User: What surface does this nanobody cover on its target, a bacterial aldehyde-activating protein?
Target: MTKAYSGSCHCGSVRFKAEVDLAQGTSRCNCSICTKSRFWKAVIASDAFTLTAGEDQIGQYRFGSETIIHCFCTRCGVKPFGRVEMGEHGSFVAINVACLDQLSPEDFSALPIAYENGREDDWDNAPIPTAYL
Starting nanobody: QVQLAESGGGLVQPGGSLRLSCSASGGINSVRAMGWYRQAPGKQRELVASILLFASGITNYADSVKGRFTISRDNVEKRVYLEMNNLKPEDTAVYYCNALDRNGKYWGQGTQVTVSS

Computed backbone of the complex, before any changes:
């Protein structure tokens, strides 16, 4: 069931709202940026995401194909979300699940996680190993 | 190098249903999104529905088809389907399967859907 969540960076400067059904799945990817940032994500449509504070406190980082714009708080360094541009297939937001403010440790522990092989650009097959993700 | 083949088009009465199928081959592991576009005579090609092949398979629909059309995929066969219900004359168009990878976009040859009483 889709629910409304509030999310924030660590210092609180960047805040957002997101409509998401976390039971449909979350993911961790083995690509270099997701590995280095420990980015645990859920992807939603752009119209399900609202930035509620801190637009002027967001740094943007792009690399490679630039499909994803990595948005981090310039004050505390946390990445609360990334914007995903799939061209004519639409625009999406990858929210950082760890930045959601309404989840207990038990809630986080119960979320389904899919592992993605972005390192090999292979969206059919889960990577091995995954324990470090 | 990704190759796409559509099927399932045809003639149907208003209120009817059709199911389009698109199969993908050649380099399909790197495909990140698939979708359906349509082009009516004299009009620009427009997105109908799309599905991401990562991130739990999130979907996107044009407003004109929400609630009537459903995109889905078969992960094993690497097929994408468009279930079209409650079809209207304005849905008449050539429907194209599309796939996106890091290198660009790929298109099928299209399949004609005609909704006529």
């Amino acid at each position: 069931m889709t629910k409304a969540y509030s999310g924030s960076c660590h210092c609180g400067s960047v805040r957002f709202k997101a409509e998401v059904d976390l039971a449909q799945g979350t993911s961790r990817c083995n690509c270099s940026i997701c590995t280095k940032s420990r980015f645990w994500k859920a992807v939603i449509a752009s119209d399900a995401f609202t930035l509620t504070a801190g637009e002027d406190q967001i740094g943007q980082y792009r690399f490679g194909s630039e499909t994803i714009i990595h948005c981090f708080c310039t004050r505390c360094g946390v990445k609360p979300f990334g914007r995903v541009e799939m061209g004519e297939h639409g625009s999406f937001v990858a929210i950082n699940v760890a930045c959601l403010d309404q989840l207990s440790p038990e809630d986080f522990s119960a979320l389904p996680i899919a592992y993605e092989n972005g390192r090999e650009d292979d969206w059919d097959n889960a990577p091995i190993p995954t324990a470090y993700l | 190098q990704v190759q796409l083949a559509e099927s399932g088009g045809g003639l149907v009465q208003p209120g009817g249903s059709l199911r389009l199928s698109c199969s993908a081959s050649g380099g399909i592991n790197s495909v990140r999104a698939m979708g359906w576009y349509r082009q009516a005579p004299g009009k620009q090609r427009e997105l109908v529905a799309s599905i991401l092949l990562f991130a739990s398979g999130i979907t996107n629909y044009a407003d004109s088809v929400k609630g009537r059309f459903t995109i889905s995929r078969d992960n094993v066969e690497k097929r994408v389907y468009l279930e079209m219900n409650n079809l209207k004359p304005e849905d008449t168009a050539v429907y194209y399967c599309n796939a996106l990878d890091r290198n660009g976009k790929y298109w099928g040859q299209g399949t004609q859907v005609t909704v006529s009483s």

Advisor: It covers a hydrophobic strand surface (V43, I44, M86, F92), the neighboring E88 and H89, and an acidic loop, D121 to D124, that includes W123. Numbering is sequential along each chain, not an antibody scheme. All structures and outcomes here come from computation, with no affinity measured.

User: What do A55G and I58A do in the nanobody's CDR2?

Advisor: They bring a predicted gain, and this mutant becomes the incumbent. G55 gives up contact with target V43 but keeps its backbone hydrogen bond to E116, while A58 still reaches V43, I44 and F92. Binder K66 gains a salt bridge to D47. Smaller side chains may let the loop settle closer, though neither substitution is tested alone.

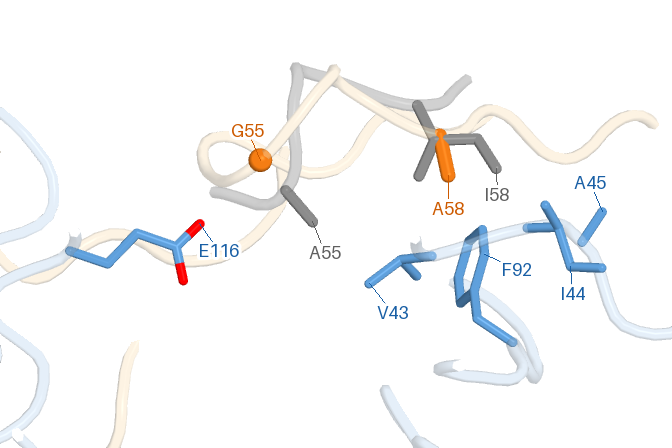
I58A and A55G near target V43, I44, F92 and E116, with old side chains gray, new ones orange and target residues blue. Each close-up shows one of several predicted models, with close polar atoms joined by dashes; only those that persist from model to model count as bonds in the text.

User: And N29S, in CDR1?

Advisor: The prediction is essentially unchanged, so the incumbent stays. Serine drops asparagine's contacts with target D122 and D124, suggesting they matter little. The hydrogen bond to W123 survives, since it joins backbone to backbone.

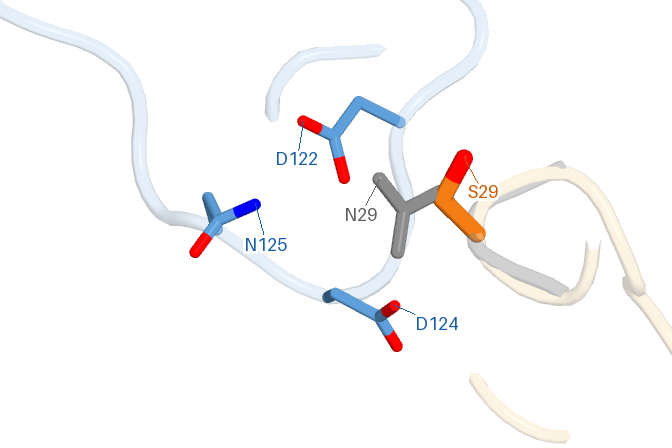
N29S beside target D122 and D124.

User: What about N29R, S56N, N98T and L100V, across all three CDRs?

Advisor: Again there is no appreciable predicted change. R29 adds a salt bridge to target D122, and N56 bonds to the V43 backbone. T98 keeps the hydrogen bond to H89 with less packing, and V100 no longer reaches M86. These changes may offset one another.

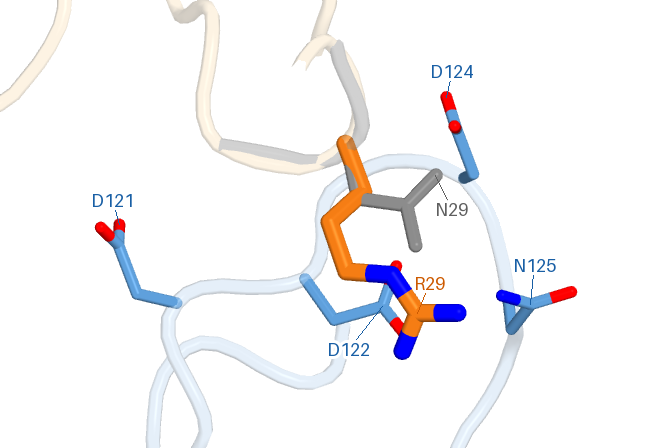
N29R near target D121, D122 and D124.

User: How do S30P in CDR1 and R102E in CDR3 fare?

Advisor: The predicted loss is large. R102 forms a salt bridge with target D121, whereas glutamate finds no stable partner and is probably repelled by the acidic loop. P30, like serine, only grazes the target, but its rigidity could explain why binder N29 loses hold of that loop.

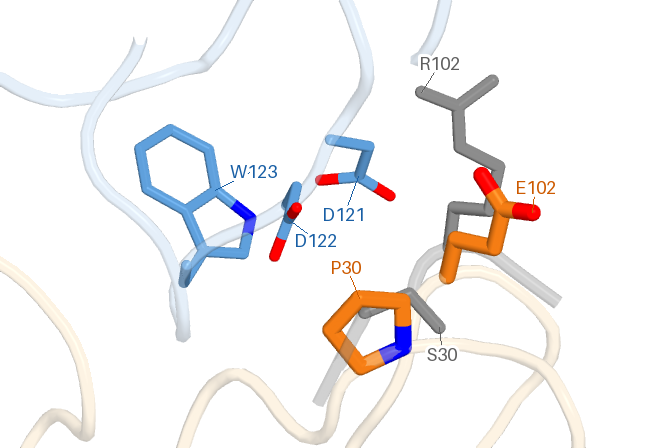
S30P and R102E near target D121, D122 and W123.

User: What happens with L100R in CDR3?

Advisor: It comes out level with the incumbent. Arginine's long stem preserves leucine's contacts with target M86 and H89, and its tip pairs with E88. Binder K105 loses its own salt bridge to E88, so this looks like an exchange of partners.

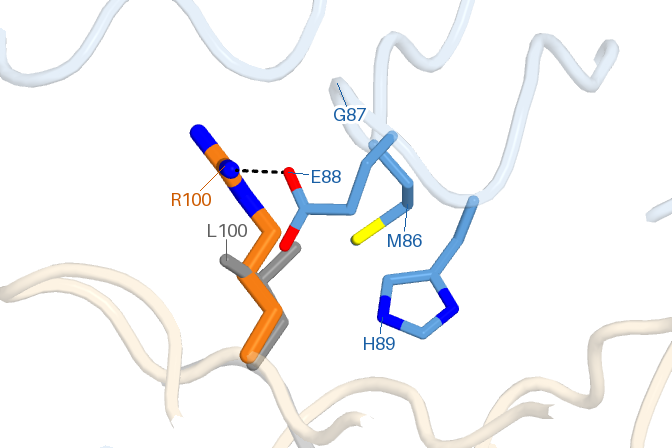
L100R beside target M86, E88 and H89.

User: Suppose N29H, A33Y and M34S in CDR1 join T59Y in CDR2?

Advisor: That gives a predicted loss. H29 lacks the backbone bond to target W123. Y33 keeps alanine's contact with H89, bonds to its backbone and reaches M86, but binder Y37 lets go of E88, perhaps displaced by the added bulk. Positions 34 and 59 make little contact before or after.

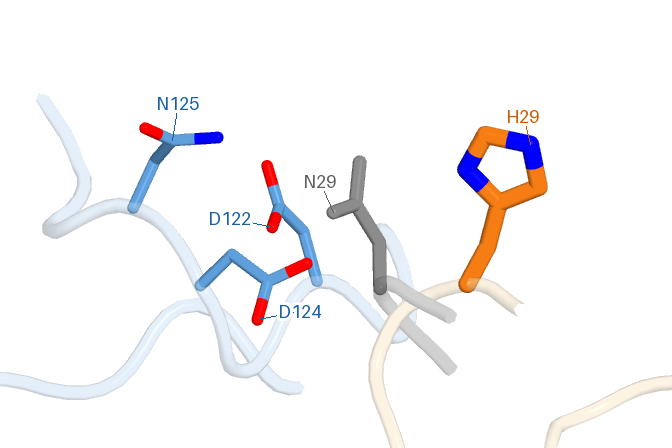
N29H near target D122 and D124.

User: How about L52I and T59R, both in CDR2?

Advisor: A loss is predicted for the pair. L52 lies against target M86 and F92; isoleucine, branching nearer the backbone, keeps F92 but trades M86 for V43. R59 stays as peripheral as threonine, making shape at 52 the likelier cause.

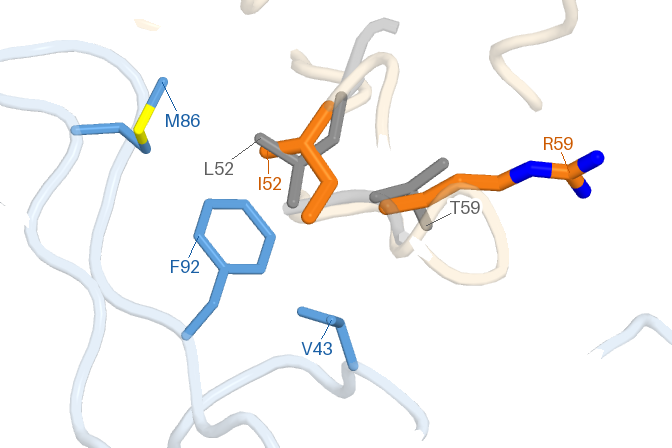
L52I and T59R, with target V43, M86 and F92.

User: And S30G with R32L in CDR1?

Advisor: This mutant also shows a predicted loss. Leucine retains arginine's contacts with target M86 and W123 but cannot supply its salt bridge to D121 or hydrogen bond to T67. That probably matters, although G30, still scarcely in contact, may also loosen the loop.

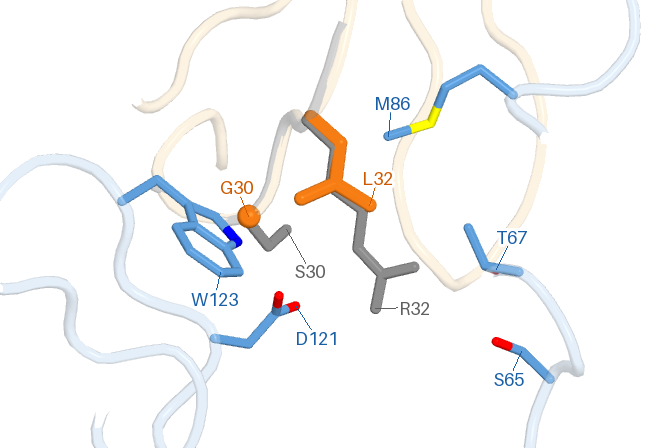
R32L and S30G near target T67, M86, D121 and W123.

User: What comes of S30F, L52I, N98Y and A99S?

Advisor: Together they produce a large predicted loss. F30 gains contact with target D121 and D122, poor company for a hydrophobic ring, and I52 again misses M86. Y98 keeps the hydrogen bond to H89 but may crowd it, since binder A33 loses contact there. Position 99 goes from marginal contact to none.

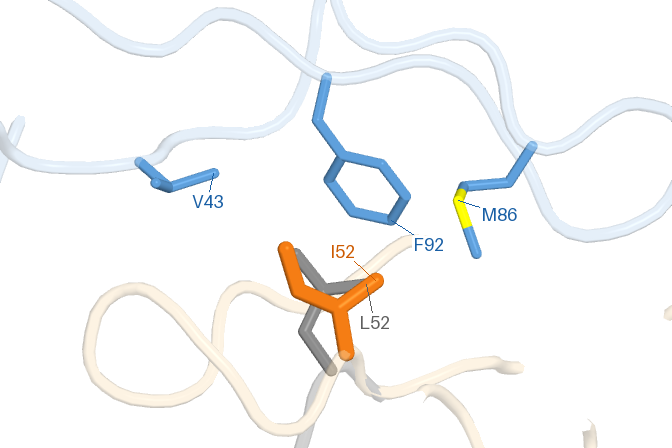
L52I among target V43, M86 and F92.

User: What if G35H, A58W, T59A and L100A are combined?

Advisor: The pose shifts, with a large predicted loss. W58 touches target G25 and V43 but leaves I44 and F92, suggesting it is too big for alanine's place. A100 gives up most of leucine's contact with M86 and H89, while H35 moves against H89. Position 59 remains marginal.

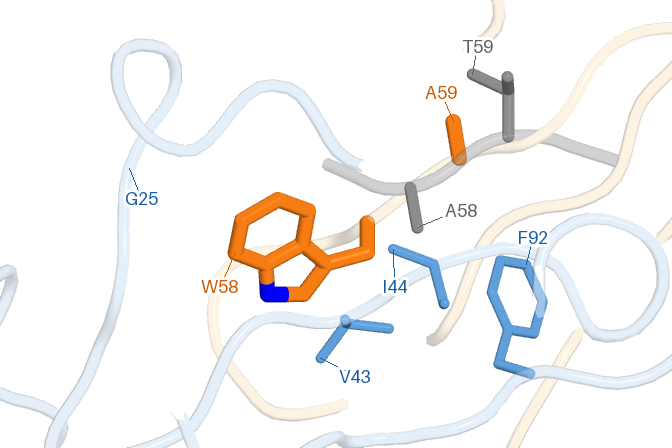
A58W and T59A near target G25, V43, I44 and F92.

User: What does L53S do in CDR2?

Advisor: It yields a predicted gain and is carried forward. Leucine only brushes target W123, whereas serine rests against it, and neighboring binder F54 now reaches V84. The smaller residue seems to allow a closer fit, even though binder N29 loses its backbone bond to W123.

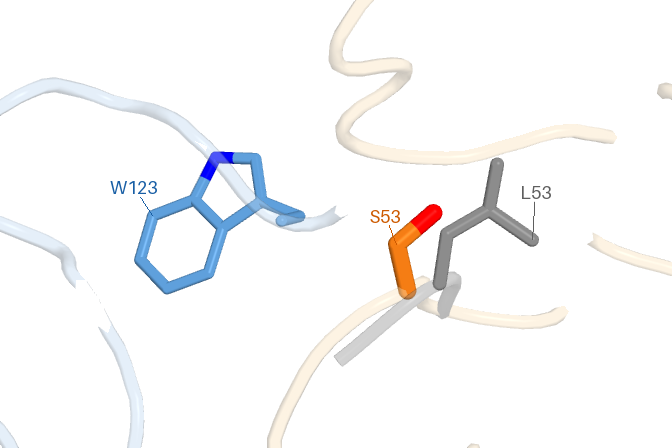
L53S beside target W123.

User: How do M34T, S53A, G55A and K105E compare with that incumbent?

Advisor: They amount to a predicted loss. K105E, in CDR3, replaces a salt bridge to target E88 with a like charge, a plausible cause. A53 also withdraws from W123. A55 regains V43, and position 34 stays at the fringe of H89.

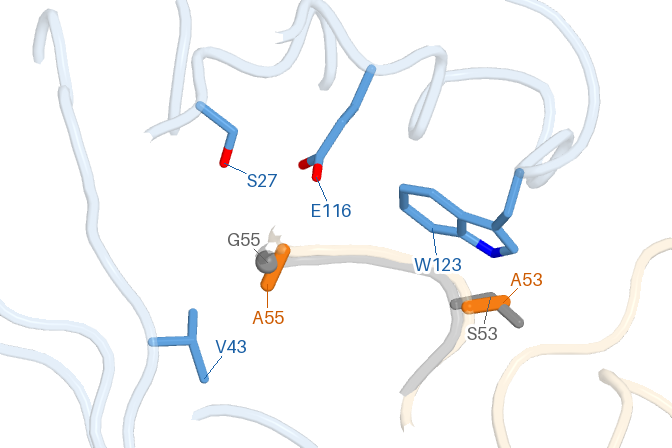
G55A and S53A near target V43, E116 and W123.

User: And S50H with S56Y, in CDR2?

Advisor: Here the predicted loss is large. H50 extends serine's hydrogen bonding from the target's H89 backbone to E88 and G90. Y56 loses the bond to G25 but spreads across Q24 to T26 and A114. These richer contacts don't explain the outcome, though binder F54 does lose V84, and R102 its bond to the D121 backbone.

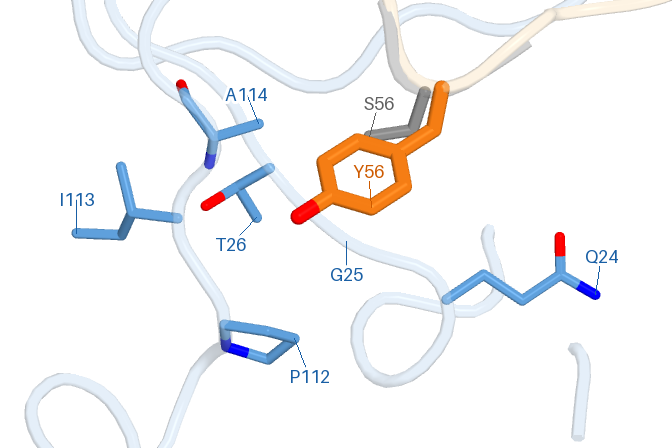
S56Y near target Q24, G25, T26 and A114.

User: What about I28T, N29S, S30R and M34T, all in CDR1?

Advisor: A predicted gain makes this the new incumbent. S29 restores the backbone bond to target W123 and contacts D124, and binder R32 settles against W123. R30 gives up serine's contact with D122 and only skims the acidic loop, though its charge may suit it. T28 and T34 hardly touch the target, and no single substitution can take the credit.

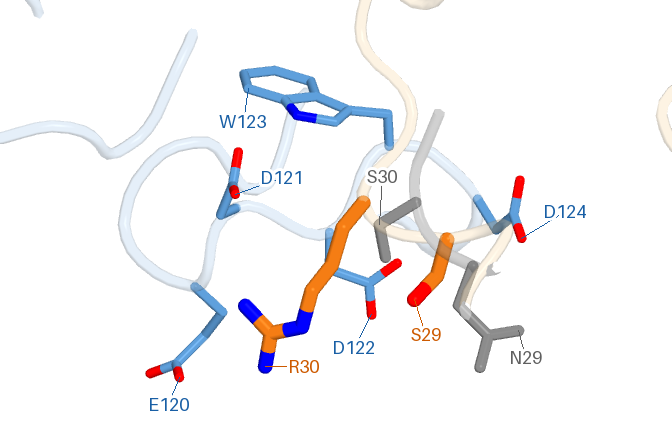
S30R and N29S along target residues E120 to D124.

User: What follows from T28H and A33K in the same loop?

Advisor: A large loss is predicted. Lysine abandons alanine's contact with target H89 for M86, and binder S50 loses H89 as well. A long, charged side chain probably fits this spot badly. H28, like threonine, only grazes D124.

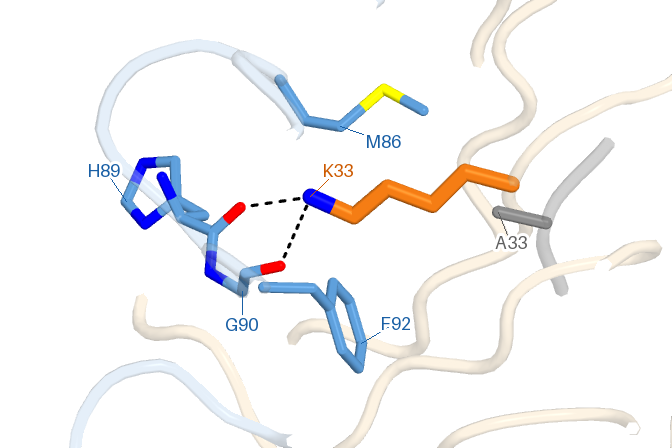
A33K near target M86, H89 and F92.

User: Which design is best overall, and what does this target want?

Advisor: The best carries I28T, N29S, S30R, M34T, L53S, A55G and I58A, a large predicted gain over the start, with a confidently modelled interface.
Final nanobody: QVQLAESGGGLVQPGGSLRLSCSASGGTSRVRATGWYRQAPGKQRELVASILSFGSGATNYADSVKGRFTISRDNVEKRVYLEMNNLKPEDTAVYYCNALDRNGKYWGQGTQVTVSS

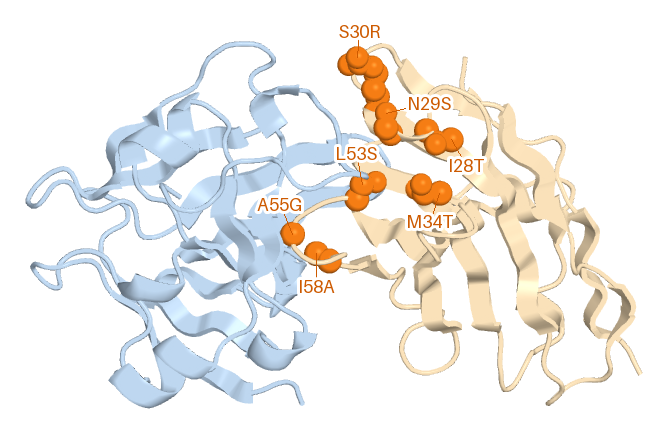
The final complex, with the target pale blue, the binder pale orange and side chains that differ from the start as orange spheres.

The predictions favor hydrophobic binder residues L52 and F54 over target M86, with small neighbors: serine at 53, glycine at 55 and alanine at 58. Around target H89, they favor compact A33 and S50, a hydrogen-bonding residue at 98, and leucine at 100, where arginine also serves and valine appears tolerated.

Positive binder residues suit the target's acids: R32 at D121, K78 at D124, K105 at E88 and K66 at D47. R102 is worth keeping too, although its D121 contact is absent from the final model. Position 29 tolerates several side chains and bonds to W123 through its backbone.

The predictions disfavor glutamate at 102 or 105, isoleucine at 52, leucine at 32, and bulk at 33, 50 or 58. Each warning comes from combined substitutions, so the individual blame remains an inference.